Researcher: The target is a bacterial DUF1579 domain-containing protein: MYKILNGIGNIDNFLATFDGEPFEGMTVRLFNPKTKLWSIYWADSNTGILDKPVIGSFEHKVGHFFSKDIYEEKNVIQVFRWDARDEKNPVWSQAMSDDNGKTWEWNWYMYMTKTH

The starting minibinder is: DNEFQKLQQAVFEARELIKKNKSDDDPVIIVTVEVEGYKVTFEINAKSVGRITPRSLGLALSMRRFQ

A model of the two together, with the target as the first chain:
């Protein structure tokens, strides 16, 4: 991870090889001092396009990050949640809403355990 | 080895199994991968598999280093 822009940003890289072809992904995280929100962008070597960011913030070690997207030809809102209230056992989770945030389908949970 | 590649390979294999074994008792596949500083565990099934992408995994991993 690299800090950039006098510390208001940072970059991570993700490397892989698929079927002998190199792949690289990148996250860019930028803090907006006016809104106090983070924008988290993704780009990868398959598209060369900087994706629309997920936007959010942390409260009490819980982060929520939102984006509008198209999924299976529907307009959806995605939310990504990083729950680090148990700092040794954070949980990443994802949900979608196809009704403008009235209801949410929490469809994926990723459990992480620190290994000292 | 490359932790991101291992994670992607495990997801790819789970996706292939779900496609081949679609039934009333859809399989649930548990992925466990060691990444830098963490043991990562999650379930994959027909409901979730299409929502696990290089982007979503990259976003999740980046949170470990948020600062």
């Amino acid at each position: 991870m690299y800090k950039i822009l006098n510390g208001i940003g940072n970059i991570d890289n993700f490397l892989a090889t698929f079927d002998g072809e190199p792949f690289e992904g990148m996250t860019v995280r930028l803090f907006n001092p006016k809104t106090k929100l983070w924008s988290i962008y993704w780009a990868d070597s398959n598209t060369g396009i900087l994706d629309k960011p997920v936007i959010g913030s942390f409260e009490h070690k819980v982060g929520h990050f939102f984006s509008k997207d198209i999924y299976e030809e529907k307009n959806v809102i995605q939310v990504f949640r990083w729950d680090a209230r148990d700092e040794k056992n954070p949980v990443w989770s994802q949900a979608m809403s196809d009704d403008n945030g009235k209801t949410w389908e929490w469809n994926w949970y990723m459990y992480m355990t620190k290994t000292h | 080895d490359n932790e991101f590649q291992k994670l992607q390979q495990a997801v790819f294999e789970a996706r292939e199994l779900i496609k081949k074994n679609k039934s009333d008792d859809d399989p649930v596949i548990i992925v466990t991968v060691e990444v830098e500083g963490y043991k990562v565990t999650f379930e994959i099934n027909a409901k979730s598999v299409g929502r696990i992408t290089p982007r979503s995994l990259g976003l999740a991993l980046s949170m470990r280093r948020f600062q």

Modeller: All structures here are computed, and every effect on binding is a prediction drawn from them, not a measurement.

Researcher: Would F4L+S56G be predicted to mature affinity?

Modeller: No, predicted affinity stays about flat. In the binder's first helix, Leu4 keeps Phe4's contacts with target Phe14 and Phe23, trading Ala16 for Phe18. In its third helix, position 56 only grazes the target as either serine or glycine. Leucine seems an adequate hydrophobic substitute here, but the starting design remains the incumbent.

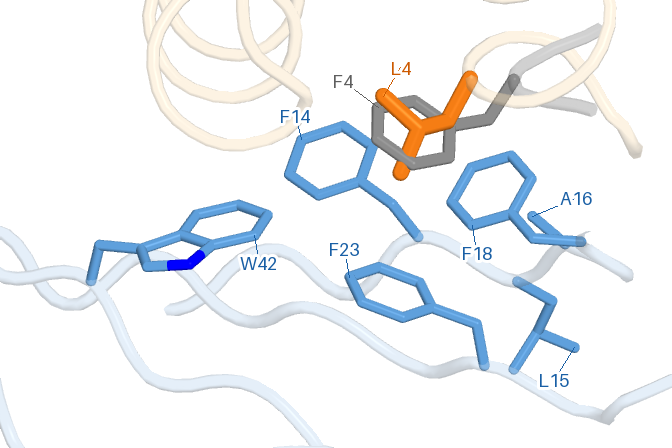
F4L beside target Phe14, Ala16, Phe18 and Phe23, with the old side chain gray, the new one orange and the target's residues blue. In every panel, a dashed line is a polar contact in that particular model; the description keeps to bonds found in a majority of the models.

Researcher: Pick the word for the predicted binding of E43K+S56R: stronger or weaker?

Modeller: Weaker. Lys43, on the binder's second strand, gains backbone hydrogen bonding with target Tyr109 and packing on Tyr111. Arg56 reaches target Gln78, Phe80 and Trp108. However, binder Gln5 loses target Ala16 and Thr17, so the local gains may come at the first helix's expense.

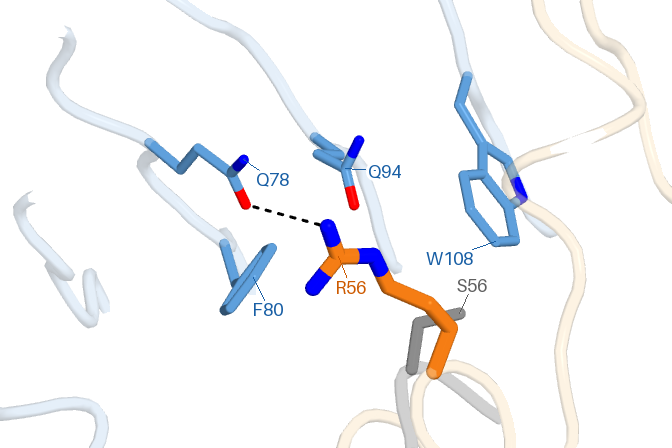
S56R with target Gln78, Phe80, Gln94 and Trp108.

Researcher: Does V40T+E43I+A60W make a better or a worse binder in the model?

Modeller: A worse binder, as modelled. Thr40 still meets target Met110 and Met112, though with a polar hydroxyl, and Ile43 stays peripheral. Ala60 touched target Trp92; tryptophan also reaches Trp82 and both methionines, while binder Leu59 loses Trp92 and Met63 loses Trp82. Crowding is plausible, though no mutation is isolated.

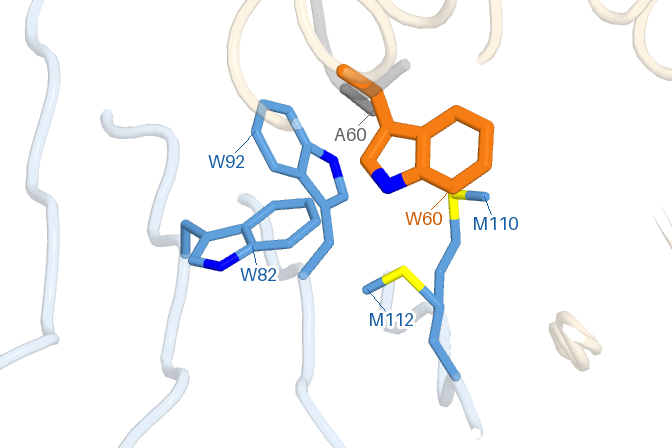
A60W among target Trp82, Trp92, Met110 and Met112.

Researcher: Is Q5L+F42Y+G58V expected to mature affinity?

Modeller: No, it sharply erodes predicted affinity. Leu5 cannot make Gln5's hydrogen bond to the backbone of target Thr17. Tyr42 keeps the phenylalanine's partners, target Trp108 and Met110. Val58 presses on target Phe14 where glycine hardly touched, and binder Leu61 loses that contact, suggesting the third helix has little room there.

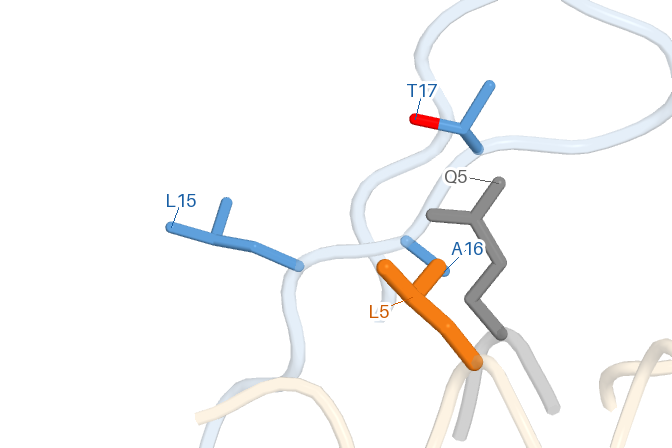
Q5L beside target Leu15, Ala16 and Thr17.

Researcher: Stronger or weaker predicted binding for G50S+L59R+R64N?

Modeller: Weaker. Ser50 merely brushes target Tyr71, and position 64 moves from target Met112 to Trp82. Leu59 lay against target Ile40, Phe80 and Trp92, whereas arginine meets only Trp42. Replacing a well-packed leucine with a charged residue is the likeliest cost.

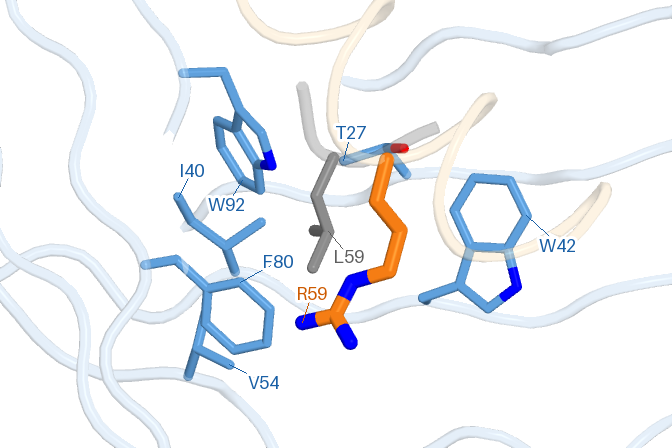
L59R with target Ile40, Trp42, Phe80 and Trp92.

Researcher: Is L7I+E43N+R51K modelled as a better or a worse binder?

Modeller: Neither; the prediction stays comparable. Binder positions 7 and 43 contribute little contact before or after. In the second helix, Lys51 loses a backbone hydrogen bond to target Gln94 but still lies against Tyr71, Met96 and Asn107, as another long, positive side chain might.

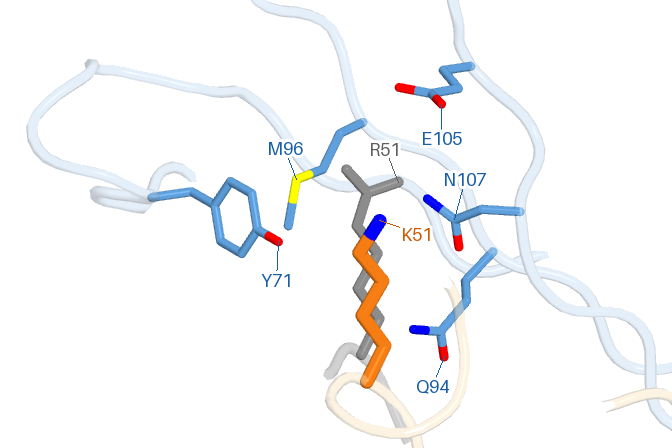
R51K near target Tyr71, Gln94, Met96 and Asn107.

Researcher: Would F42V+L57S count as affinity-maturing in the predictions?

Modeller: No, computed affinity is essentially level. Val42 preserves packing on target Trp108 and Met110, so an aromatic ring seems unnecessary there. Ser57 gives up the leucine's contacts with those same residues at no evident cost.

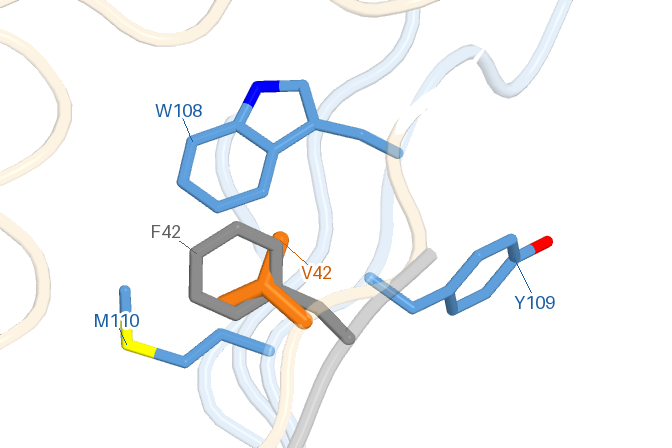
F42V against target Trp108, Tyr109 and Met110.

Researcher: Which word fits the predicted binding of S56T+M63F, stronger or weaker?

Modeller: Neither; about equal. Thr56 rests on target Phe80, which serine only grazed. Phe63 keeps the methionine's partners, target Phe65, Trp82 and Trp92, and adds Ile40 and Phe58. Meanwhile binder Arg64 trades target Met112 for Trp82. This aromatic pocket seems to accept either hydrophobic residue at 63.

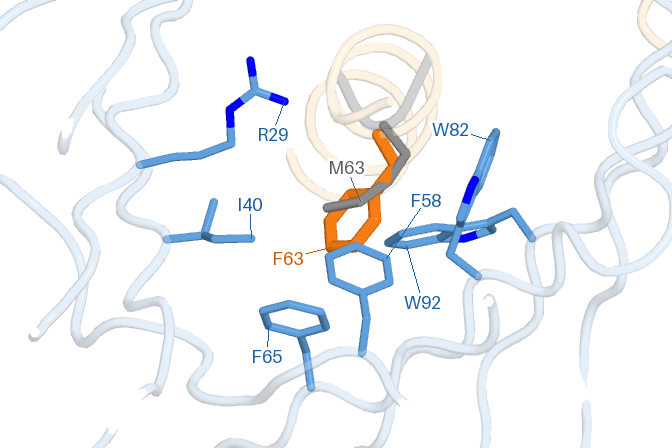
M63F among target Ile40, Phe58, Phe65, Trp82 and Trp92.

Researcher: And F4L+L57I: a better or a worse binder by prediction?

Modeller: A worse one. This time Leu4 holds only target Ala16, losing Phe14 and Phe23, and binder Gln5 loses its hydrogen bond. Ile57 draws back from target Trp108 and Met110. Both F4L and a serine at 57 were tolerated earlier, so the combination, or isoleucine's branching within a helix, may be responsible.

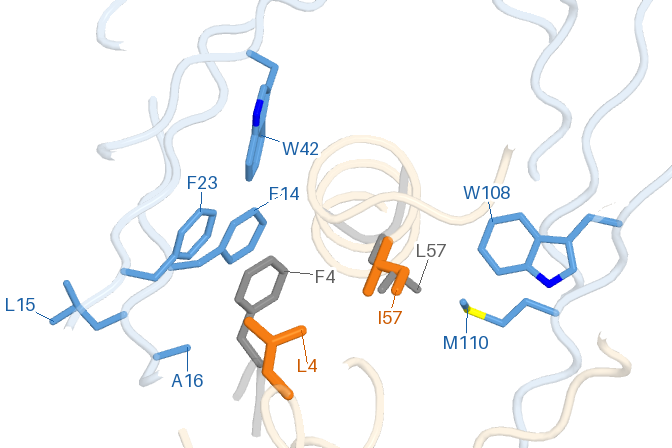
F4L and L57I with target Phe14, Ala16, Phe23, Trp108 and Met110.

Researcher: Does Q8E+K39R+F66H mature affinity in the model?

Modeller: No, modelled affinity hardly moves. Glu8 still touches target Phe18. Arg39 keeps the pairing with target Thr113, which uses backbone atoms and so can survive a side-chain swap. His66 loses target Arg29 but keeps a ring against Trp38 and Phe58.

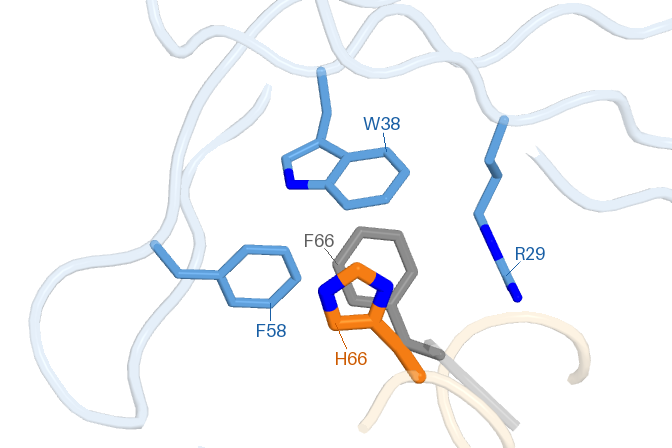
F66H beside target Arg29, Trp38 and Phe58.

Researcher: Is N2F+F4E+E43V predicted to bind more strongly or more weakly?

Modeller: Much more weakly. Phe2 loses the asparagine's hydrogen bond to the backbone of target Leu15, and Glu4 abandons the Phe14, Ala16 and Phe23 patch. Binder Gln5 and Gln8 lose their contacts too, although Val43 gains target Tyr109 and Tyr111. A charge facing that hydrophobic patch probably dislodges the first helix.

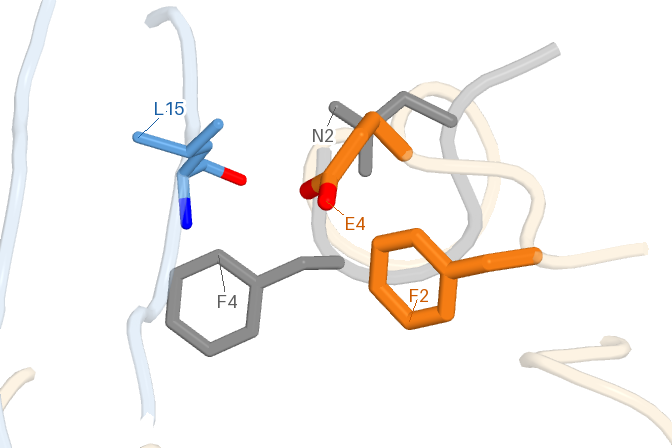
F4E and N2F near target Leu15, with the old binder laid onto the new pose.

Researcher: Can you assess whether S56T+R64M gives a better or a worse predicted binder?

Modeller: A better one, and it becomes the incumbent. Thr56 again meets target Phe80. Arg64 touched target Met112, while Met64 spans both Met112 and Trp82, and binder Ser62 gains hydrogen bonds to target Thr27 and Arg29. An uncharged, flexible side chain plausibly suits that greasy surface. S56T brought no net gain alongside M63F, which hints at Met64, but neither mutation appears alone.

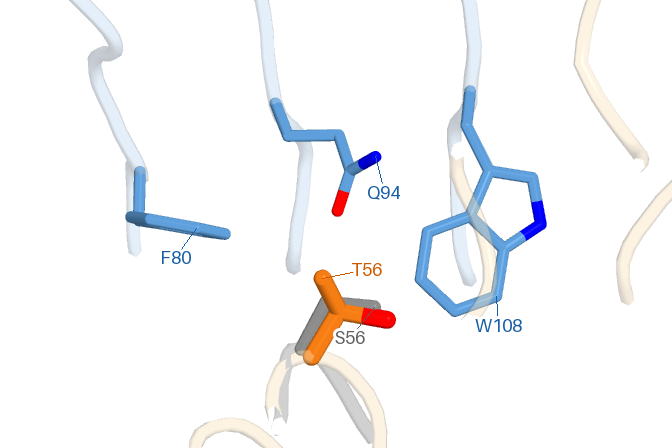
S56T with target Phe80, Gln94 and Trp108.

Researcher: On this new incumbent, would Q8E+I44V be predicted to mature affinity?

Modeller: No, the prediction stays flat. Glu8 touches target Phe18 as glutamine did, and binder position 44 has no lasting target contact with either residue. The incumbent stands.

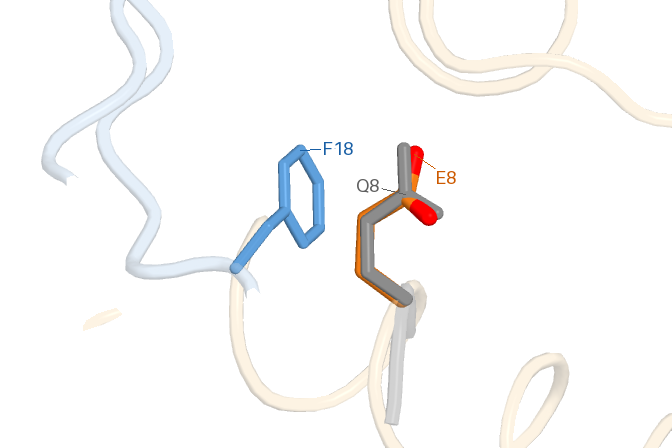
Q8E beside target Phe18.

Researcher: Pick one for the computed binding of D1F+V40I+F42K: stronger or weaker?

Modeller: Far weaker. Phe1 loses the aspartate's slight touch on target Leu15, and Ile40 retains Met110 and Met112. Lys42 keeps target Trp108 and Met110 and adds Tyr109, but brings charge to a site where valine was acceptable. That is my main suspect, though binder Tyr38 also loses target Met112 and the first helix loosens.

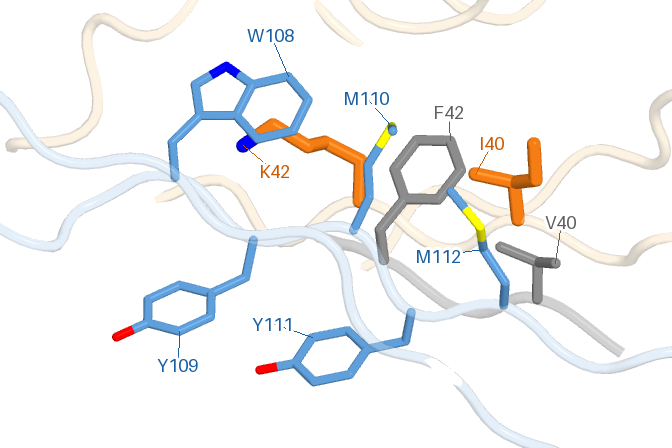
F42K and V40I along target Trp108, Tyr109, Met110 and Met112.

Researcher: Better or worse, as modelled, with V40Y+L61F?

Modeller: A much worse binder in the model. Tyr40 keeps target Met112 but loses Met110, and Phe61 loses the leucine's contact with Phe14. The first helix also rearranges its contacts, with binder Phe4 leaving target Ala16 and Phe23. The larger rings may not fit these sites.

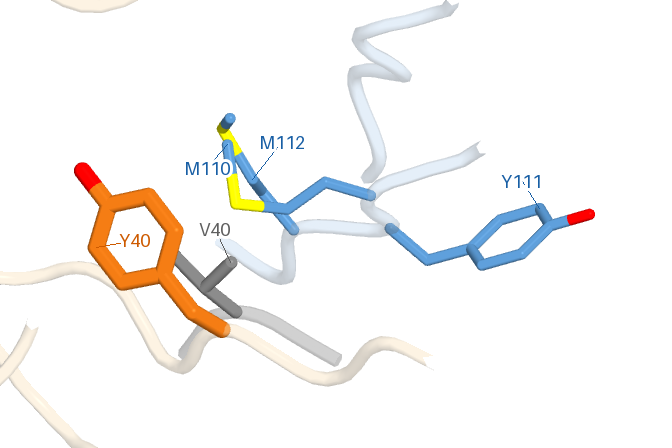
V40Y beside target Met110, Tyr111 and Met112.

Researcher: Is Q5V+G58I an affinity-maturing change by prediction?

Modeller: No, it erodes predicted affinity. Val5 keeps target Ala16 but lacks the hydrogen bond to Thr17. Ile58 contacts target Phe14, and binder Pro54 loses Phe23. This echoes Q5L+F42Y+G58V, but because positions 5 and 58 change together in both mutants, their effects cannot be separated.

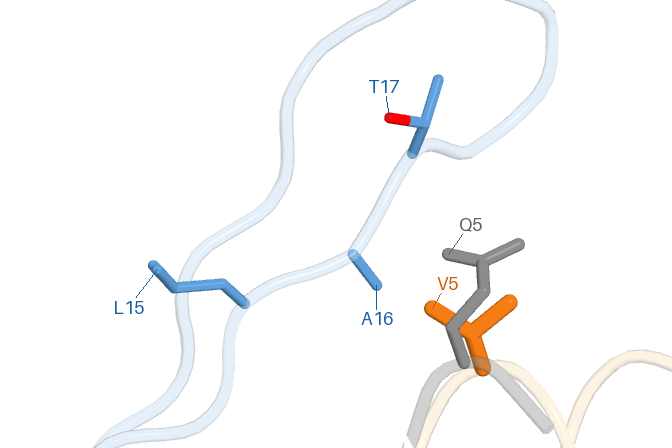
Q5V next to target Leu15, Ala16 and Thr17.

Researcher: Should I expect stronger or weaker binding from R55I+L57V?

Modeller: Far weaker, by prediction. In the third helix, Ile55 still touches target Trp42 but forfeits the arginine's salt bridge with Asp51. Val57 loses target Trp108. Since serine at 57 shed that contact harmlessly, the missing salt bridge looks more important, though adding branched residues may also strain the helix.

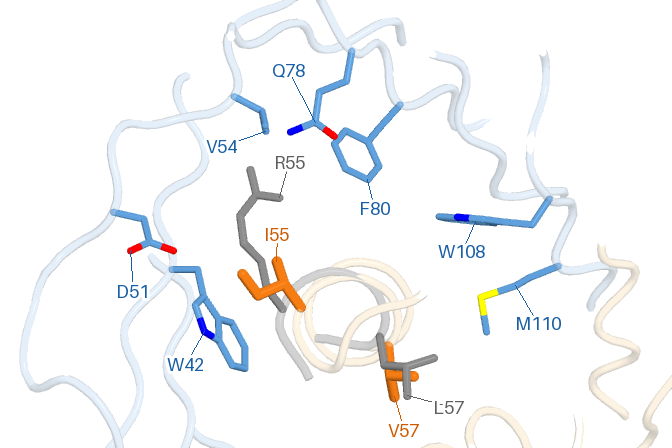
R55I and L57V with target Trp42, Asp51, Trp108 and Met110.

Researcher: Does T41I+N45E+F66W turn this into a better or a worse predicted binder?

Modeller: A better one, so it replaces the incumbent. Ile41, a good strand former, keeps the backbone pairing with target Tyr111. Asn45 had no stable contact, whereas Glu45 pairs with the backbone of target Asn107, and binder Glu43 now pairs with Tyr109. Trp66 keeps the phenylalanine's partners, target Arg29 and Trp38, and adds Met1 and Phe58. The longer strand pairing and broader ring could both help.

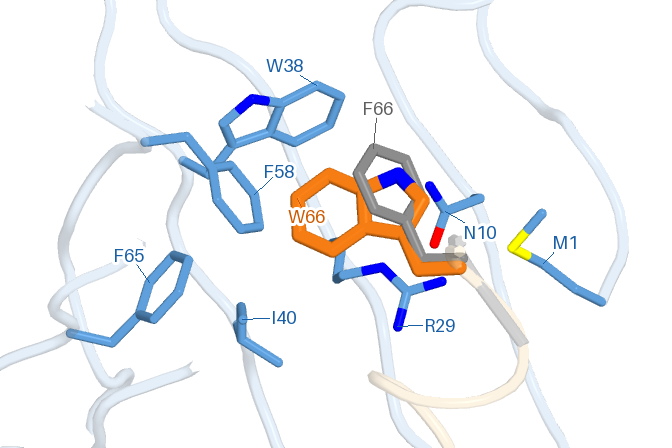
F66W with target Met1, Arg29, Trp38 and Phe58.

Researcher: Which design comes out best overall?

Modeller: That mutant, which carries S56T+R64M and T41I+N45E+F66W. It is predicted to bind better than the start, with a confidently modelled interface. Its sequence is: DNEFQKLQQAVFEARELIKKNKSDDDPVIIVTVEVEGYKVIFEIEAKSVGRITPRTLGLALSMMRWQ

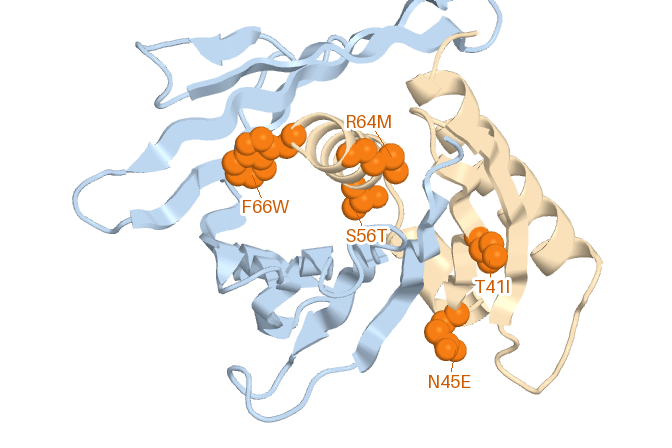
The whole final complex, with the target pale blue, the binder pale orange and side chains that differ from the start as orange spheres.

Researcher: What does this target want from a binder?

Modeller: The predictions favor a strand that pairs with the target's edge, from binder Gly37 at target Thr115 through to Glu45 at Asn107. Along it, binder Tyr38, a compact hydrophobic residue at 40 and a nonpolar one at 42 cover target Trp108, Met110 and Met112.

They also favor a third helix that fills the target's aromatic surface with Leu59, Leu61, methionine or phenylalanine at 63 and a ring at 66. The best design adds Thr56 and Met64, and uses tryptophan for that ring. Binder Arg55 supplies the salt bridge to target Asp51. On the first helix, Phe4 covers target Phe14 and Phe23, while Gln5 bonds to the Thr17 backbone.

The changes to avoid, though always seen in combination, are charge at binder positions 4, 42 or 59, large rings at 40, 60 or 61, branched residues in place of Gly58, and loss of the polar interactions of Gln5 or Arg55. Extra contacts alone do not promise better predicted binding, especially when established ones are displaced.